Substitutions in a minibinder against a Prevotella DUF5675 protein

A phenylalanine on a loop of the DUF5675 domain-containing protein from Prevotella marks the site considered here. A 69-residue minibinder brings its first and third helices together around this aromatic ring. All structures and binding outcomes that follow are computed, and none is measured.

Target sequence: MTITIQRTFIKGEITEGHVTIDGQRICDTLENSFSCLAAGSYAVELVKCKQYARKMILVKTFAPRCADCPRMRFVFGNTRMPQPCPQLKPGNGIHNRHDGSIVVGTRSSLGCIIHPRNAFAALYDRIRKNVERGRVVTLEIKETLIEKKWTI

Starting binder sequence: SIREEIARILLKYRSPLITEKEAEKGIRELEEVLKKPGISDSEKELAYLVMNNIRQRAEHRKQAEAAAQ

Predicted starting complex, target first:
Amino acid sequence: MTITIQRTFIKGEITEGHVTIDGQRICDTLENSFSCLAAGSYAVELVKCKQYARKMILVKTFAPRCADCPRMRFVFGNTRMPQPCPQLKPGNGIHNRHDGSIVVGTRSSLGCIIHPRNAFAALYDRIRKNVERGRVVTLEIKETLIEKKWTI
Amino acid sequence: SIREEIARILLKYRSPLITEKEAEKGIRELEEVLKKPGISDSEKELAYLVMNNIRQRAEHRKQAEAAAQ
Repeated sequence: MTITIQRTFIKGEITEGHVTIDGQRICDTLENSFSCLAAGSYAVELVKCKQYARKMILVKTFAPRCADCPRMRFVFGNTRMPQPCPQLKPGNGIHNRHDGSIVVGTRSSLGCIIHPRNAFAALYDRIRKNVERGRVVTLEIKETLIEKKWTI
Repeated sequence: SIREEIARILLKYRSPLITEKEAEKGIRELEEVLKKPGISDSEKELAYLVMNNIRQRAEHRKQAEAAAQ
């Protein structure tokens, strides 16, 4: 199973996009432009998250791992801190989100999402069914042909 | 503005194919931003966030290359 995120617009802190699976548009996305994941391929897992007290959609990076379950912390200066733990998660916006997470839902205006729980539930269910069938779940993030405006 | 300069640096080094040398160059550019007189605490925080992001992009590429072998 391949989940594709196409980033379509970047302005300041706001990166907008949408999710497709098998050519079907599933939902819209928001990411923080300063902390978002590099475009490319990532493994996806359903992992119990202590912060949310449920399984969440984890985007695997090389650090941190959920076995270490760090609270998300902002990294400053020369101090090494636990790395962000990015997820596909429900939410309405991305201001002050520095964890690399991808907020899912229906875009209502620039930088705003509505119906995040519906989008998350739909995405979670598709991933769960594929995981139960022993299938690998991959996230592809694409940002070609994006018009970028960087203001803060 | 300082925030706009930080944003331009992130955009310049945003490639998913960024090398360690390119990431080091981007980090050095942000180190110069950190030296600017009058830089605020929030602007420093943003510069550090972007430095970490550039470093993570290079690490992701390095580890993706290793996995492909």

The ring belongs to target Phe34, and around it lie binder Ala7 and Leu10 from helix 1 and Leu46, Leu49 and Val50 from helix 3. Binder Arg14 forms a salt bridge with target Glu143, while the far end of helix 3 reaches target Tyr42 and Phe62. Each mutant carries one substitution in the binder and is compared with the parent, meaning the best design so far.

Predicted affinity following p.Pro16Met turns out lower. Binder Pro16 sits in a loop and rests against target Ala39, whereas the methionine mutant cannot be placed on the target with confidence. Proline restricts the backbone, so a flexible replacement may let the loop lose a useful shape.

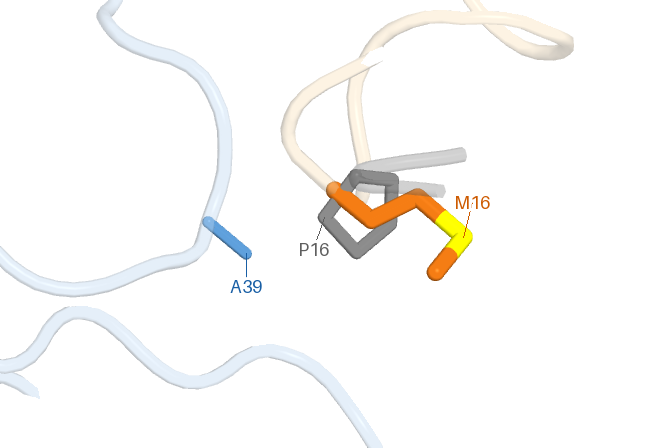
The p.Pro16Met substitution beside target Ala39, with the old side chain in gray, the new one in orange and the target residue in blue. Here and below, any dashes link polar atoms that lie close in one sampled model; the text counts only contacts that most of the models share.

Taken alone, the p.Leu46Ile mutant is expected to bind more tightly than the parent. Either isomer lies against target Phe34 from helix 3, and the differences appear elsewhere. Binder Arg3 gains a salt bridge to target Glu13, and binder Asn52 and Asn53 gain hydrogen bonds to the target backbone at Val75 and Phe34, respectively, although binder Ala7 leaves the ring. The reshaped side chain perhaps lets the helices settle differently. This mutant becomes the parent.

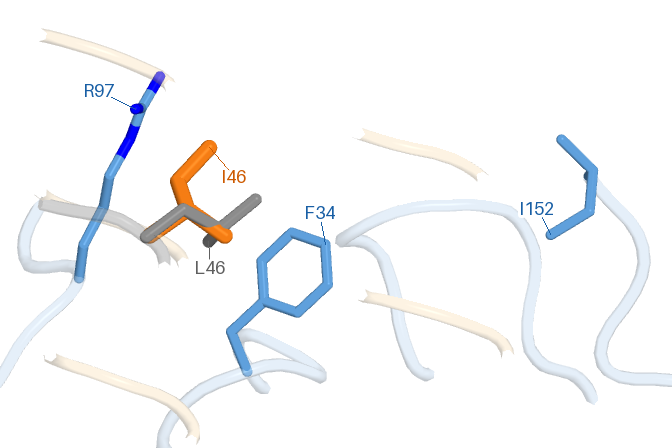
The p.Leu46Ile substitution with target Phe34, Arg97 and Ile152.

With p.Glu4Pro in place, the target is predicted to be engaged less well than by the parent. Both residues touch target Ile152, and contact with target Phe74 merely passes from binder Gln56 to binder Leu49, so the contacts explain little. A likelier cost lies within helix 1, since proline lacks the amide hydrogen used in helical hydrogen bonding.

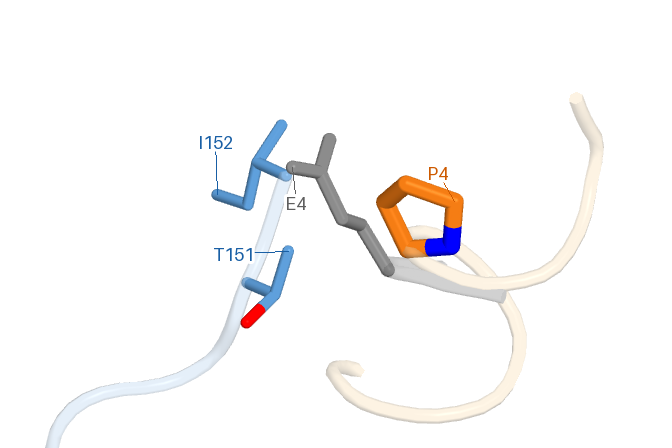
The p.Glu4Pro substitution near target Thr151 and Ile152.

Carrying p.His60Gln, the binder plausibly binds worse, according to the computation. In helix 3, the histidine ring lies against target Tyr42 and Phe62, while glutamine only grazes target Thr61. Binder Gln56 also loses its hydrogen bond to target Arg71 and its contact with target Phe74, and binder Ala64 parts from target Phe62. A flat ring seems to suit this aromatic patch better than a flexible amide.

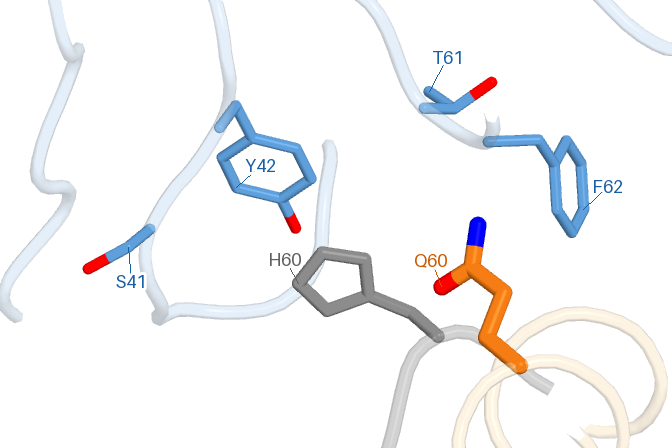
The p.His60Gln substitution among target Ser41, Tyr42, Thr61 and Phe62.

The substitution p.Gln63Leu leaves the modelled hold on the target about as it was. Near the end of helix 3, leucine meets target Ala63 and Pro70 just as glutamine does, and binder Ala7 regains target Phe34. A more hydrophobic side chain apparently earns little here, and the parent keeps its glutamine.

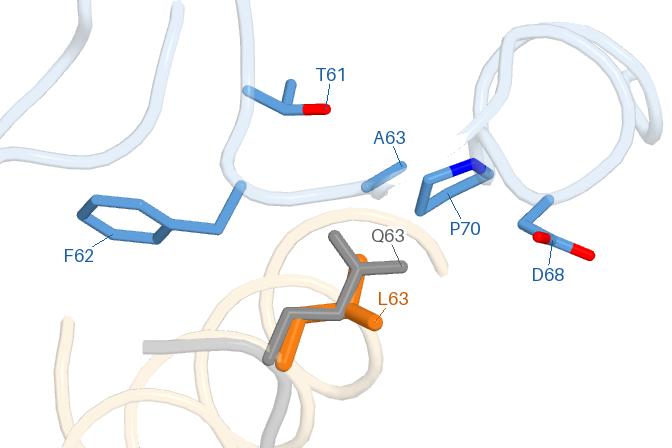
The p.Gln63Leu substitution with target Phe62, Ala63, Asp68 and Pro70.

Computed affinity following p.Arg14Asp turns out far lower. In the parent, Arg14 extends from helix 1 to pair with target Glu143 and lies along target Glu147 and Trp150. The mutant yields no reliable binding arrangement. Aspartate is much shorter and opposite in charge, so it probably trades attraction for repulsion near these glutamates.

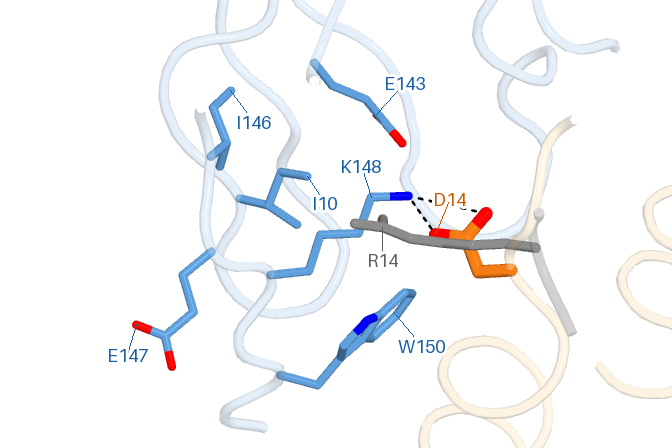
The p.Arg14Asp substitution with target Glu143, Glu147 and Trp150.

On its own, p.Arg14Lys is predicted to make binding far weaker than in the parent. Lysine retains the positive charge, yet the binder's position on the target again becomes uncertain. This suggests that charge is not enough, and that the reach or flat guanidinium group of arginine matters beside target Glu143 and Trp150.

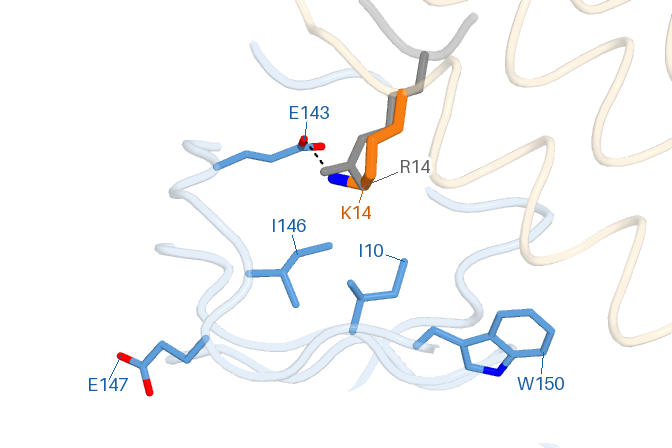
The p.Arg14Lys substitution with target Ile10, Glu143, Glu147 and Trp150.

With p.Tyr48Phe in place, modelled engagement of the target is worse than with the parent. The tyrosine in helix 3 covers target Phe76 and Gly77, but phenylalanine finds no lasting contact. Binder Leu49 loses target Phe76, and the hydrogen bonds from binder Asn52 to target Val75 and from binder Gln56 to target Arg71 disappear, though binder His60 picks up target Ala38. Only a hydroxyl has been removed, so that polar tip may help seat the ring along the target loop.

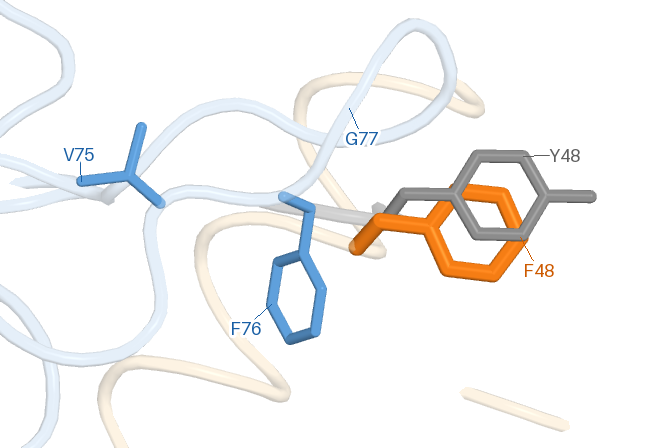
The p.Tyr48Phe substitution beside target Val75, Phe76 and Gly77.

A binder bearing p.His60Met is expected to bind the target less well. Methionine keeps contact with target Phe62 but gives up target Tyr42, and binder Leu11 separates from target Trp150. Both a polar and a nonpolar replacement have now lost the tyrosine, which supports the inference that histidine's ring shape is what fits.

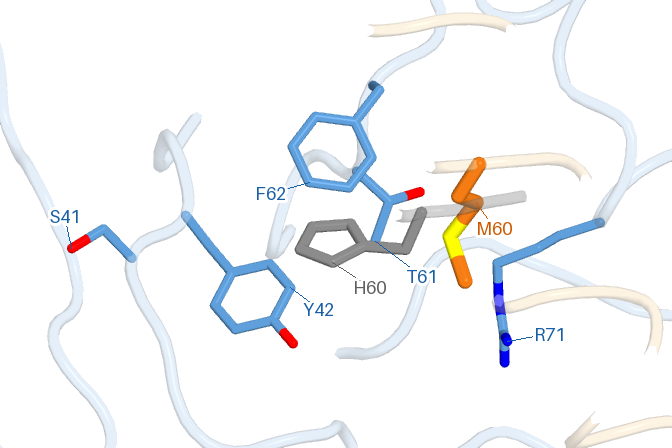
The p.His60Met substitution with target Tyr42, Thr61, Phe62 and Arg71.

The substitution p.Leu10Ala leaves the predicted hold on the target far tighter than the parent's. Leucine in helix 1 touches target Phe34 and Trp150, while alanine touches only Phe34. Binder Ala7 returns to that ring, and binder Arg14 gains packing against target Ile10 and a hydrogen bond to target Thr15. In helix 3, binder Leu49, Gln56 and Ala64 lose target Phe76, Phe74 and Phe62, respectively. A reasonable reading is that leucine acts as a wedge, and that trimming it lets helix 1 seat well enough to outweigh those losses. Ala10 joins Ile46 in the new parent.

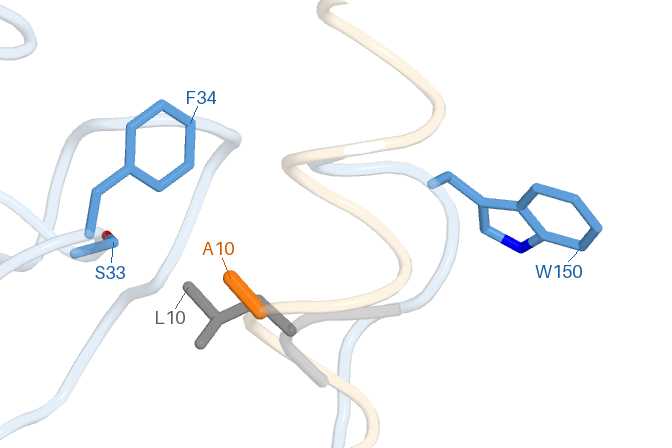
The p.Leu10Ala substitution with target Ser33, Phe34 and Trp150.

Predicted affinity following p.Ile46Ala turns out higher. Alanine still reaches target Phe34, and binder Ile6 now meets the ring as well. Isoleucine and alanine both carry less bulk far from the backbone than the original leucine, so relief of crowding could account for both gains at this position. The mutant is carried forward, giving a parent with Ala10 and Ala46.

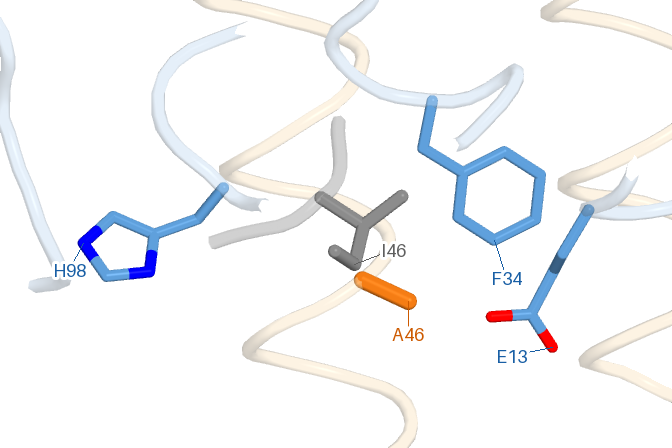
The p.Ile46Ala substitution with target Glu13, Phe34 and His98.

Taken alone, the p.Asn53Lys mutant is expected to bind far less tightly than the parent. From helix 3, Asn53 forms hydrogen bonds to the target backbone at Phe34 and Cys36 and fits against target Phe34 and Ser35. With lysine, no dependable complex emerges. A compact amide can both donate and accept hydrogen bonds, whereas lysine's side chain only donates and is probably too long for this close approach.

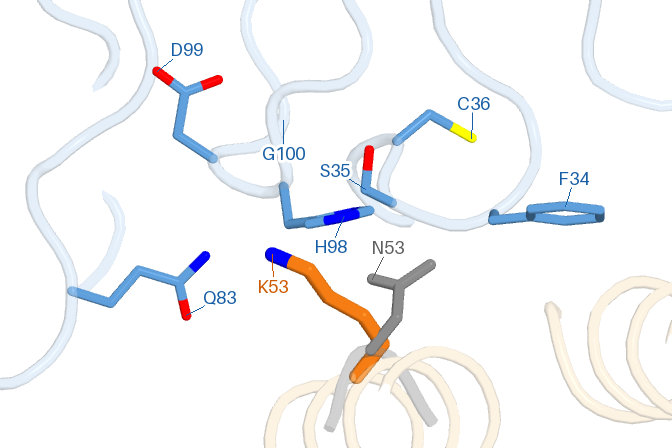
The p.Asn53Lys substitution among target Phe34, Ser35, Cys36 and His98.

With p.Arg14Lys placed in the present parent, the target is engaged far less well in the prediction. This time the mutant's contacts can be read. Like arginine, lysine touches target Ile10, forms a salt bridge with target Glu143 and sits near the like charge of target Arg7. It lacks the hydrogen bond to target Thr15 and the close packing against Glu143. Binder Leu11 also loses target Ile10, while binder Glu59 gains target Phe62. Since the salt bridge survives, the loss points to the shape and broader hydrogen bonding of the guanidinium group.

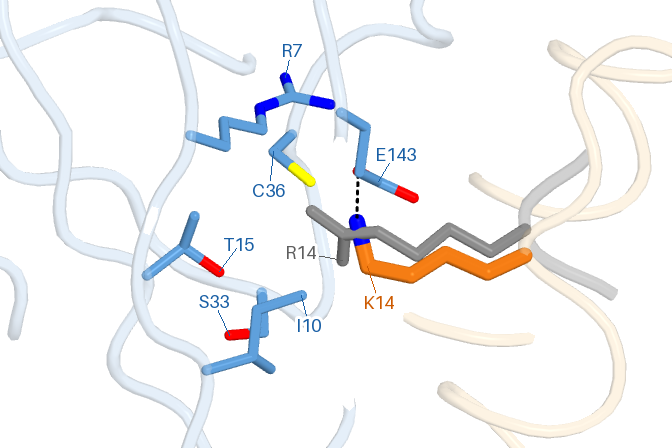
The p.Arg14Lys substitution with target Arg7, Ile10, Thr15 and Glu143.

Given p.Glu59Gln, the binder plausibly binds about the same, by the computed comparison. Glutamate in helix 3 leans on target Pro70, and glutamine has no persistent partner. Neither that contact nor the negative charge appears to contribute much, and the parent stays unchanged.

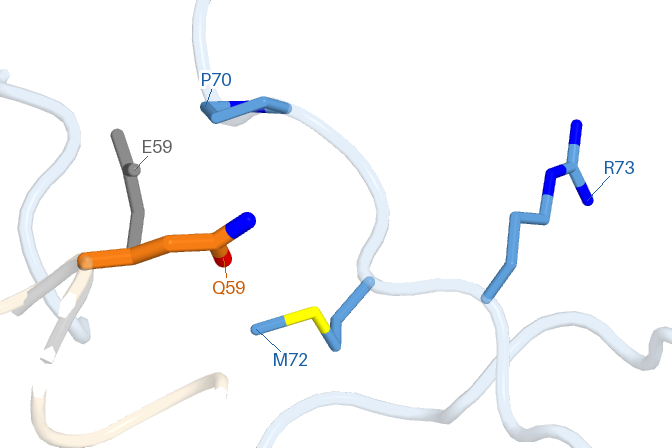
The p.Glu59Gln substitution near target Pro70, Met72 and Arg73.

Made in this same parent, p.Arg14Asp leaves the modelled hold far looser. Arginine's links to target Ile10, Thr15 and Glu143 give way to a complex too uncertain to interpret. Nearby target Arg7 might seem to invite an acid, but aspartate is presumably too short to replace those links and is likely to be repelled by Glu143.

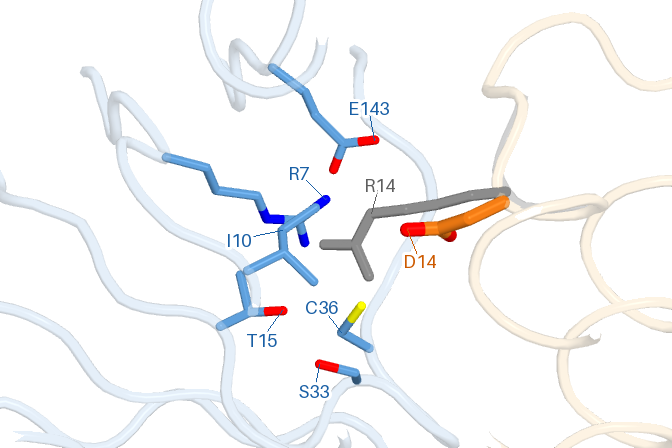
The p.Arg14Asp mutant laid onto the parent's pose, with target Arg7, Ile10, Thr15 and Glu143.

Computed affinity following p.Ala64Val turns out essentially unchanged. Alanine, late in helix 3, only brushes target Phe62, and valine makes no consistent contact. The position seems to lie at the margin of the interface, where added bulk finds little to meet. Valine is not adopted.

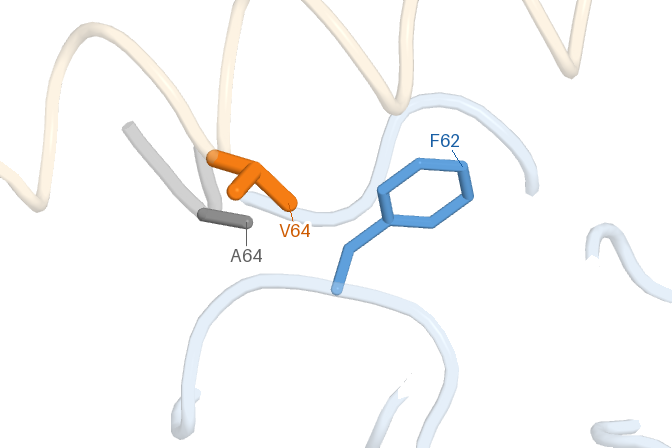
The p.Ala64Val substitution beside target Phe62.

By itself, p.Leu49Gly is predicted to give weaker binding than the parent. Leucine in helix 3 fills the space by target Phe34, Ser35 and His98, while glycine makes only glancing contact with target Phe34, Met81 and His98. Removing the side chain probably leaves a gap, and glycine may also destabilize the helix. Making residues smaller around this ring therefore does not help everywhere.

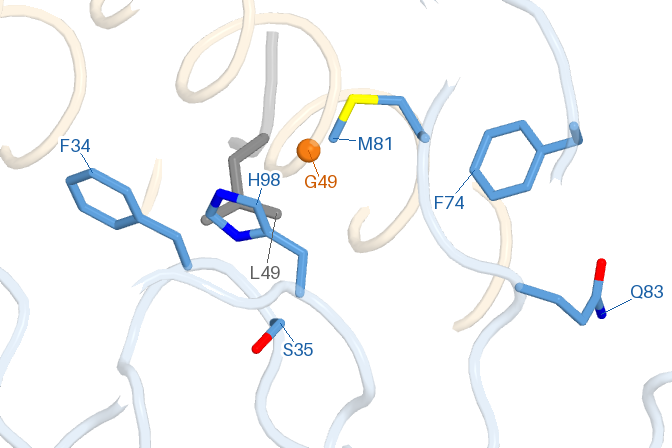
The p.Leu49Gly substitution with target Phe34, Ser35, Met81 and His98.

With p.Gln63Ala in place, the target is expected to be engaged about as well as by the parent. Glutamine now offers a hydrogen bond to the backbone of target Asp68, and alanine instead rests on target Phe62. A hydrogen bond at the rim competes with water and may be worth little, in keeping with the earlier tolerance of leucine here. The parent is retained.

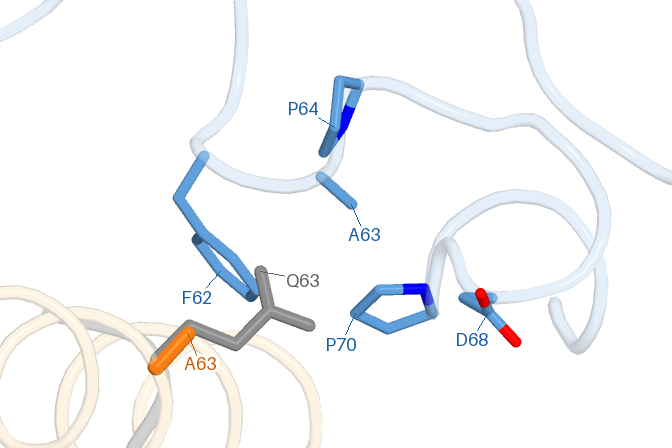
The p.Gln63Ala substitution with target Phe62, Ala63, Asp68 and Pro70.

The best design overall is p.Leu10Ala/p.Leu46Ala, with position 46 reached by way of isoleucine. It is predicted to bind far better than the starting design, and its interface is modelled with confidence.

Final binder sequence: SIREEIARIALKYRSPLITEKEAEKGIRELEEVLKKPGISDSEKEAAYLVMNNIRQRAEHRKQAEAAAQ

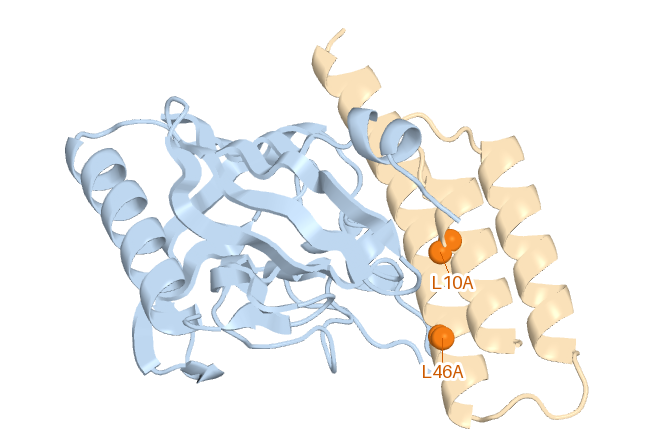
The whole final complex, with the target in pale blue, the binder in pale orange and the side chains that differ from the start as orange spheres.

The predictions favor a binder that surrounds target Phe34 while leaving it room, with alanine at binder positions 10 and 46 and the larger nonpolar Leu49 retained. They favor two polar anchors in the binder: Arg14, reaching target Thr15 and Glu143, and Asn53, bonding to the target backbone at Phe34 and Cys36. Further out, they prefer binder Tyr48 by target Gly77, the ring of binder His60 against target Tyr42 and Phe62, and binder Pro16 in the loop over target Ala39.

The largest predicted penalties come from lysine or aspartate at binder position 14 and lysine at 53. Also disfavored are proline at 4, methionine at 16, phenylalanine at 48, glycine at 49, and glutamine or methionine at 60. Binder positions 59, 63 and 64 accept the substitutions tried with little change in expected affinity.